Nanobody mutations against a Uma2 family endonuclease

The target is a Uma2 family endonuclease from Armatimonas sp.

Target sequence: MTRTLSGVKFETFLDLSLHNETGMRLAFDRGCLEIEMSPLPTHESPNRCIELMVDWIAEVRGFEVRSLGSTTFHREAPEQGAEPDSCFYIQSVSQLPVDLAEFDQQKHIPDLVVEVDITSPSIDKDSFYARIGVPEIWRYQKSSVTILVLEAGRYVSAGSRAISGMDAHILTRLLAQGQKQLRSHWREAVRVWARGEK

Starting nanobody, numbered sequentially along the chain: QVQLQESGGGLVQAGDSLRLSCTTSGSTLSDYTMGWFRQAPGEEREFGASISWRGYTNYADSVKGRFTISRDNAKNTVYLQMNSLKAEDTAVYYCAATKSYGDRLAKFYDYWGQGTQVTVSS

The two are predicted to dock like this:
């Protein structure tokens, strides 16, 4: 569910995202604040499942990854901001400070952001993510994932550049398994795929 | 079509430095993640370092702090600066390219060079 408010101060958006303990996802564009409410849980959330899958793939393939969750990214002139459901540092993980008190949302741009269950956006988050240079978005909607890759200033559907061999079909299939299988069976299916088994 | 050629290998003594180069005559490398892998006799090909199309680097623990990967997209060249070389660094070094992140696994790299021998005497 999405709610949109006009005439909101940028400082109010920043303060709301700093104190956001409810799982709301916020976006801001020149006085327009969008609030996306998470549905009540009846099964594991797609975002939680995506985070598990990324961690398992990283373990199998031997690469580092960090998730900084729903970190707020924002810019001025024009004033815009967004809180993704998750953000991952994979290619760029070596650029993150050891002490996250030194994290700088202007310098440390994630390689991948995840957007879940966006049904009627009034703010174009994709234009904002393109502005700050996020190279890849995974968008989960209606039980399906789209993978969007930044090319020449705009996002296009493509195979993942963040996770080699991943595409929207595979990602959607593996996520569906996570909703219907025992955790151990699902984890093994993801790990088998990550090793390159067919 | 990407054709990769390594150069700069040779015989050096432990503690020395050596710089490897990888060039292409085919396509521009600016859209590719570039990696350096190595293979000692009787061993599997091992990840050394990678540099993404965004310029981010990754290193195997065995070389971190001693090796530096870099790229010069204007020259279609990727470099591996190898400092404080050890006998266990002796291997054939391969340059590789892929349009994805280019994980540490060789099977995810699409294009490979012929290799250049690096020998470190102790």
């Amino acid at each position: 569910m999405t709610r949109t408010l006009s005439g909101v101060k940028f400082e109010t958006f920043l303060d709301l995202s700093l104190h956001n303990e409810t799982g709301m996802r916020l976006a801001f564009d020149r006085g327009c604040l969008e609030i996306e409410m998470s549905p009540l849980p009846t099964h594991e959330s797609p975002n939680r499942c995506i985070e598990l899958m990324v961690d398992w793939i990283a373990e199998v393939r031997g690469f580092e990854v960090r998730s900084l969750g729903s970190t707020t990214f924002h810019r001025e002139a024009p004033e815009q901001g967004a809180e993704p459901d998750s953000c991952f540092y994979i290619q760029s993980v070596s650029q993150l400070p050891v002490d996250l008190a030194e994290f700088d949302q202007q310098k440390h741009i994630p390689d991948l952001v995840v957007e879940v269950d966006i049904t009627s956006p009034s703010i174009d988050k994709d234009s904002f993510y393109a502005r700050i240079g996020v190279p890849e978005i995974w968008r989960y909607q209606k039980s399906s994932v789209t993978i969007l890759v930044l090319e020449a200033g705009r996002y296009v559907s493509a195979g993942s550049r963040a996770i080699s061999g991943m595409d929207a079909h595979i990602l959607t299939r593996l996520l569906a398994q996570g909703q219907k299988q025992l955790r151990s069976h699902w984890r093994e299916a993801v790990r088998v795929w990550a090793r390159g088994e067919k | 079509q990407v054709q990769l050629q390594e150069s700069g290998g040779g015989l050096v003594q432990a503690g020395d430095s050596l710089r490897l180069s990888c060039t292409t005559s085919g396509s521009t490398l600016s859209d590719y993640t570039m990696g350096w892998f190595r293979q000692a006799p009787g061993e599997e090909r091992e990840f050394g370092a990678s540099i993404s199309w965004r310029g981010y680097t990754n290193y195997a623990d065995s070389v971190k702090g001693r090796f530096t990967i870099s790229r010069d997209n204007a020259k279609n060249t990727v470099y591996l600066q190898m400092n404080s070389l050890k006998a266990e660094d002796t291997a054939v070094y391969y340059c590789a390219a892929t349009k994805s992140y280019g994980d540490r696994l060789a099977k995810f790299y699409d294009y490979w060079g012929q290799g250049t021998q690096v020998t470190v005497s102790s």

All structures and effects on binding described here are computed, not measured.

What happens with Y56L in the nanobody's CDR2, where the tyrosine lies against target Q91, S92 and Q95? The candidate ranks lower than the starting design, which remains the current lead. No reliable binding pose emerges, so there are no new contacts to interpret. In this sequence, the broad aromatic ring may provide support that leucine cannot.

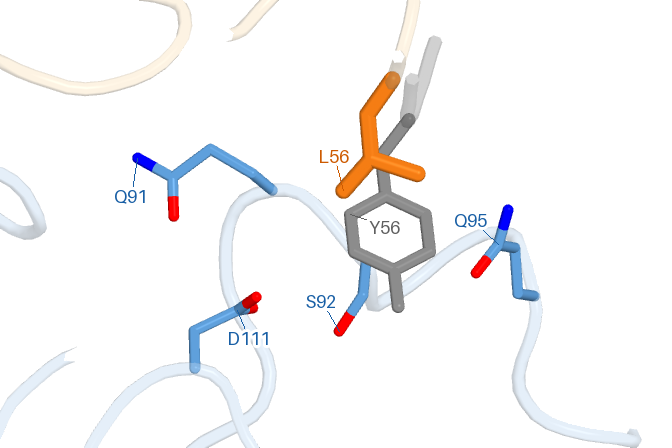
Y56L is shown near target Q91, S92, Q95 and D111, with the old side chain in gray, the new one in orange and target residues in blue. The close-ups each come from a single predicted structure, whose polar contacts are dashed; the text follows the consensus of the predictions, so the two can differ.

In CDR3, binder K107 hydrogen-bonds to the backbone of target R195, so what does K107R do? It is predicted to strengthen binding and becomes the current lead. The arginine bonds to the backbones of both A194 and R195 and rests against R195, while binder D103 gains a hydrogen bond to target S164. Arginine's extra hydrogen-bond donors probably suit this helix end well enough to offset the like charge of nearby target R61.

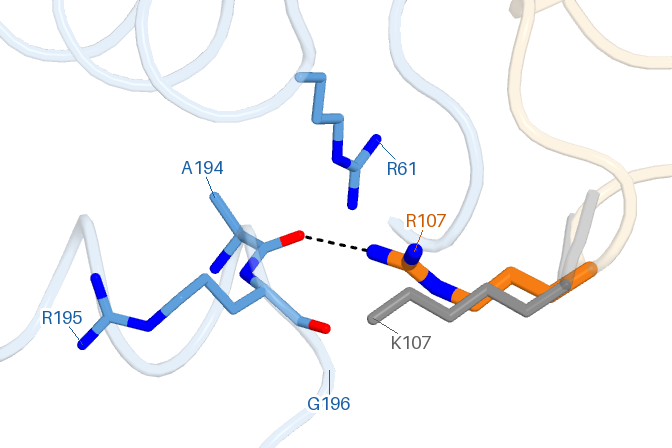
K107R is shown with target R61, A194, R195 and G196.

How does T33S+Y101L fare? Binder T33, in CDR1, has no consistent target contact, whereas Y101, in CDR3, touches target F63, I90, Q91 and A162 and forms backbone hydrogen bonds with R161 and S164. The pair ranks higher, and both mutations are carried forward. S33 also makes no lasting contact. L101 keeps all four packing partners and the R161 bond, although the bonds from positions 101 and 103 to S164 disappear. Leucine seems to suit this largely nonpolar patch, but the gain cannot be assigned to either mutation alone.

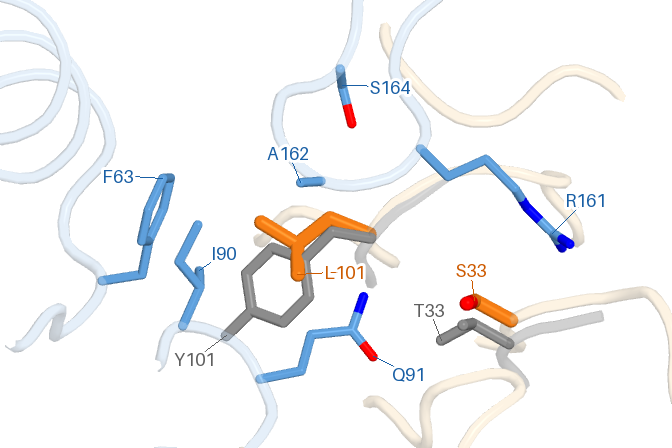
T33S+Y101L is shown with target F63, I90, Q91, R161, A162 and S164.

What follows when L101Q puts a polar amide in place of the leucine touching target F63, I90, Q91 and A162? The predicted effect is negative, so leucine stays. Glutamine retains F63 and the R161 backbone bond but loses the other three partners. A backbone bond to S164 and a contact between binder R107 and target G196 appear, yet apparently do not make up for the lost hydrophobic packing.

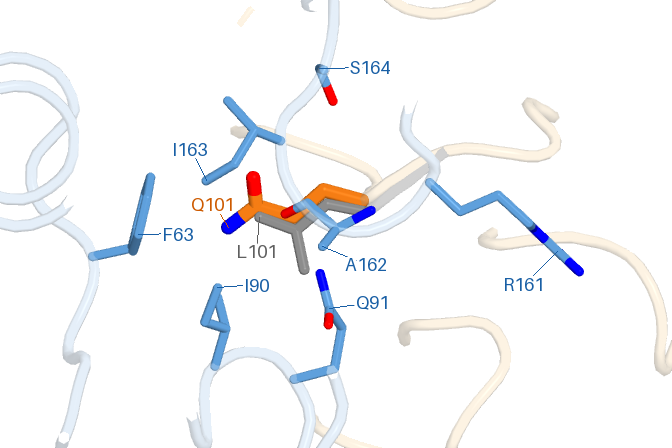
L101Q is shown with target F63, I90, Q91, R161, A162, I163 and S164.

Binder R104, in CDR3, only grazes target R61 and G62, so how does R104E compare with the current lead? It brings a large predicted loss and is discarded. The glutamate makes no persistent target contact, and binder L101 loses touch with target F63. Such faint original contacts do not explain the size of the loss, though reversing the charge might disturb the shape of CDR3.

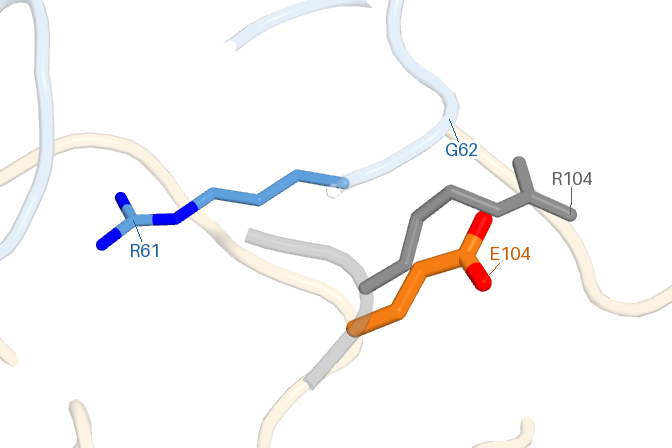
R104E is shown with target R61 and G62.

What is the effect of W53Y, which exchanges one aromatic for another where CDR2 meets target P135 and R161? The candidate ranks lower, and tryptophan is retained. Tyrosine still reaches R161 but not P135, and the contact between binder L101 and target F63 is lost too. Tryptophan's larger double ring is probably better at spanning the proline and the arginine.

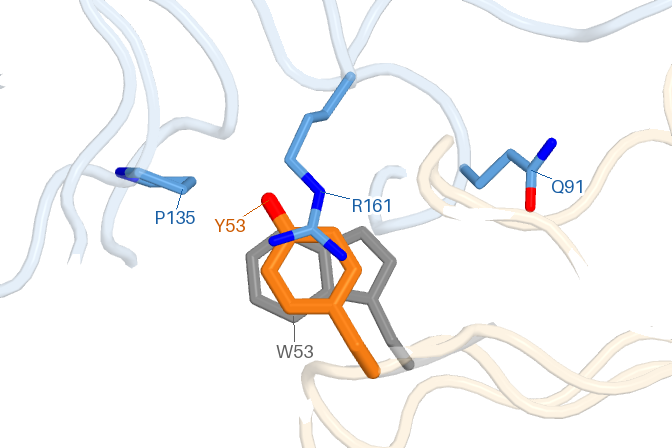
W53Y is shown with target Q91, P135 and R161.

What about K99E, at a CDR3 residue whose backbone hydrogen-bonds to target R161? This mutation is predicted to weaken binding sharply and is not kept. The complex has no dependable pose. Glutamate could in principle make the same backbone bond, so that contact does not account for the result. The lysine side chain may instead help to hold the loop in position.

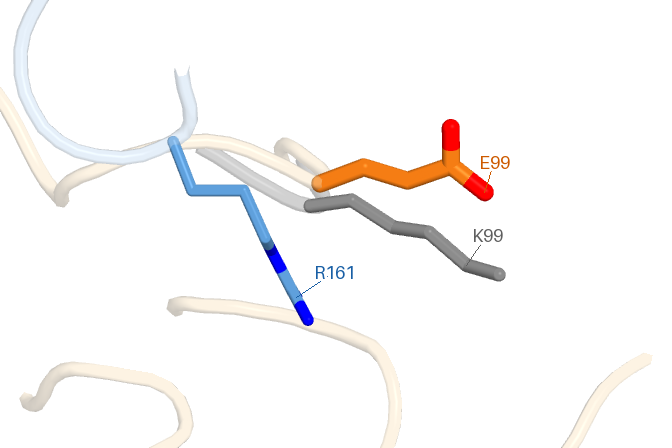
K99E is shown with target R161.

Binder S100, also in CDR3, sits against target R161 and S164 and hydrogen-bonds to S164, so what does S100E do? It ranks far lower, leaving the current lead unchanged. No convincing arrangement of the two proteins is found. Although a carboxylate can pair with arginine, glutamate may be too long, or too costly to strip of water, at a site that a small hydroxyl group fits closely.

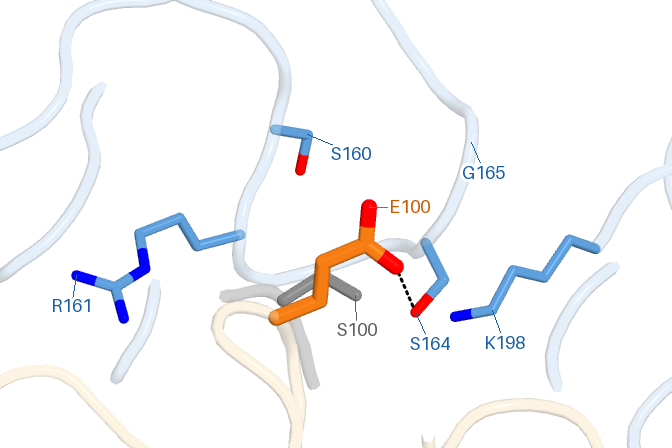
S100E is shown with target S160, R161, S164, G165 and K198.

How does the design respond to W53S, which replaces the ring lying on target P135 and R161 with a short polar side chain? The mutation is predicted to be strongly deleterious and is dropped. The nanobody no longer settles into a clear pose. Tyrosine preserved part of the packing, whereas serine offers almost no surface, which suggests that a large ring helps to anchor CDR2.

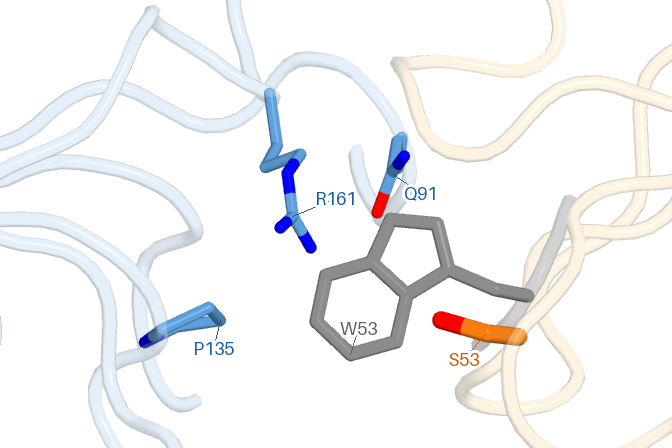
W53S is shown with target Q91, P135 and R161.

What changes with L101I, which substitutes an isomer for the leucine contacting target F63, I90, Q91 and A162? The result is a predicted loss, and L101 remains. Isoleucine keeps only Q91 and the backbone bond to R161. Its branch lies closer to the main chain, which likely prevents it from filling the same space, so shape appears to matter alongside hydrophobicity.

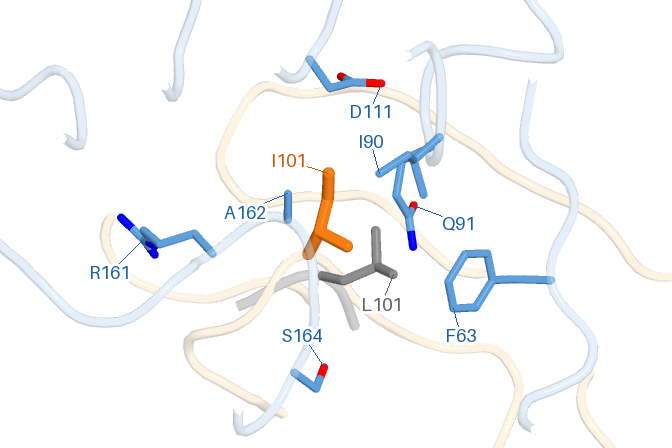
L101I is shown with target F63, I90, Q91, D111, R161, A162 and S164.

Where does W53E rank, with an acidic side chain replacing the tryptophan beside target P135 and R161? It ranks far below the current lead and is set aside. As with serine, the pose cannot be placed with confidence. A possible salt bridge to R161 seems a poor substitute for a flat aromatic face.

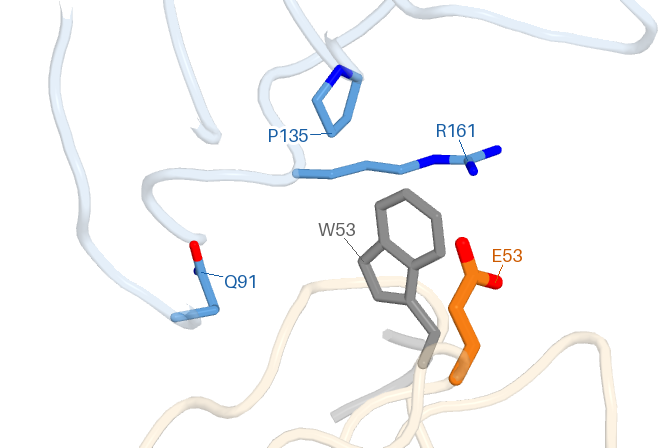
W53E is shown with target Q91, P135 and R161.

What does Y56L do in the current lead, which carries T33S+Y101L+K107R and still has its tyrosine against target Q91, S92 and Q95? Here it is predicted to be beneficial and is carried forward. L56 touches Q91 and V93 and forms a main-chain hydrogen bond with Q91. Valine is a natural nonpolar partner for leucine. Since the same mutation ranked lower in the starting design, its value depends on context, and the intervening mutations may steady the complex enough for this contact to form.

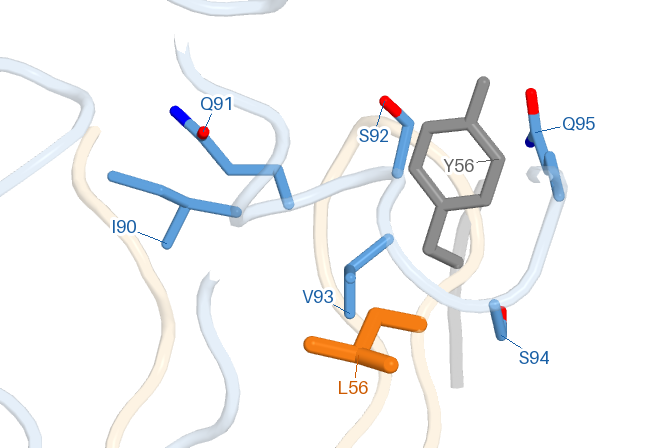
Y56L is shown with target I90, Q91, S92, V93, S94 and Q95.

What is the outcome of D31T+L101Y? Binder D31, in CDR1, bonds through its backbone to target R161, while L101 now touches F63, I90 and Q91 and has backbone bonds to R161 and S164. The predicted effect is strongly negative, and neither mutation is kept. No trustworthy pose is obtained. Removing an acidic residue near R161 could be costly, as could returning a bulky ring to position 101. Earlier designs accommodated Y101, but this pair cannot separate the two causes.

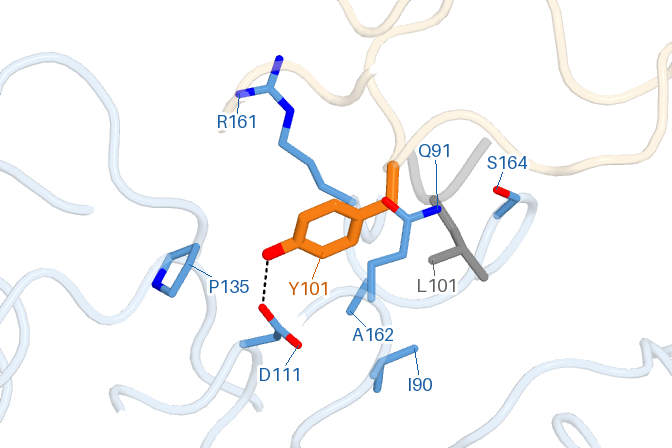
The L101Y mutation of this pair is shown with target I90, Q91, D111, P135, R161, A162 and S164.

What happens when S100A removes the hydroxyl from the serine that touches target R161 and S164 and hydrogen-bonds to the latter? Binding is predicted to weaken, so serine is retained. Alanine keeps both packing contacts but lacks the hydrogen bond, and binder R107 loses its bond to the backbone of target R195. Taken with the larger loss for glutamate, this suggests a need for both small size and a hydroxyl.

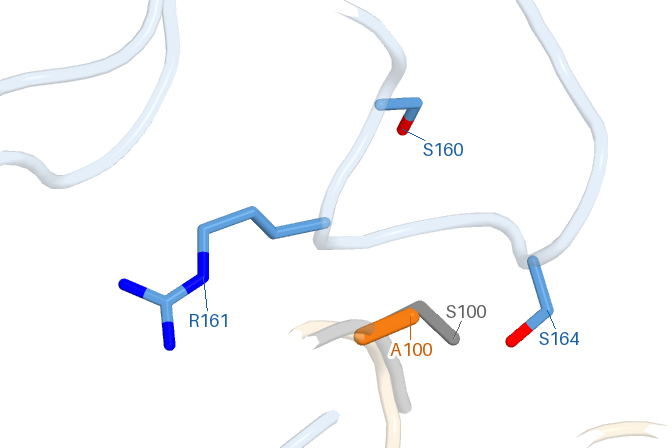
S100A is shown with target S160, R161 and S164.

Binder A106, in CDR3, has no regular contact with the target, so how does A106G fare? It yields a predicted gain and becomes the current lead. Glycine makes no steady contact either, while binder L56 stops packing against target Q91, and L101 against I90 and Q91. The contacts do not explain the gain, although glycine's backbone freedom might let the loop adopt a less strained shape.

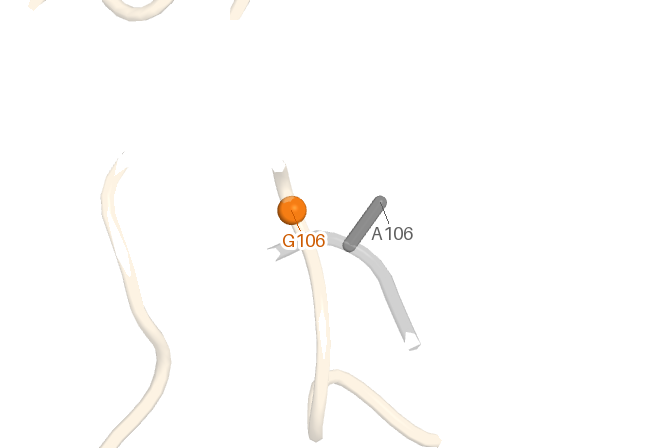
A106G is shown alone, as no target residue is close enough to be drawn.

The best design overall carries T33S+Y56L+Y101L+A106G+K107R. It ranks far higher than the starting nanobody, and its interface is predicted with confidence.

Final sequence: QVQLQESGGGLVQAGDSLRLSCTTSGSTLSDYSMGWFRQAPGEEREFGASISWRGLTNYADSVKGRFTISRDNAKNTVYLQMNSLKAEDTAVYYCAATKSLGDRLGRFYDYWGQGTQVTVSS

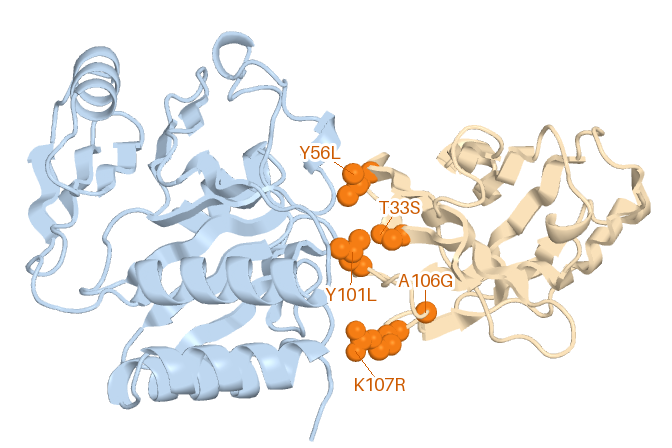
The final complex is shown with the target in pale blue, the binder in pale orange and the side chains that differ from the start as orange spheres.

Against this target, the predictions favor a binder that surrounds R161 and S164. Binder D31 and K99 bond to R161 through their backbones, tryptophan at 53 spans Q91, P135 and R161, and a small hydroxyl at 100 bonds to S164. Leucine suits position 101, against target F63, and arginine suits 107, at the backbone of R195. Leucine at 56 meets target V93, but is favored only in the later sequence, and glycine is preferred to alanine at 106. Three further binder residues contribute, although none was varied: S52 bonds to the backbone of target Q91, R54 forms a salt bridge with D111 and bonds to Q95, I109 and P110, and F108 rests on R61 and S164.

The predictions disfavor smaller side chains at 53, alanine at 100, glutamine or isoleucine at 101, and the D31T+L101Y pair. Glutamate at 53, 99, 100 or 104 brings a large predicted loss, even though the target presents arginines nearby. Close fit and well-placed hydrogen bonds appear to count for more here than simply adding an opposite charge.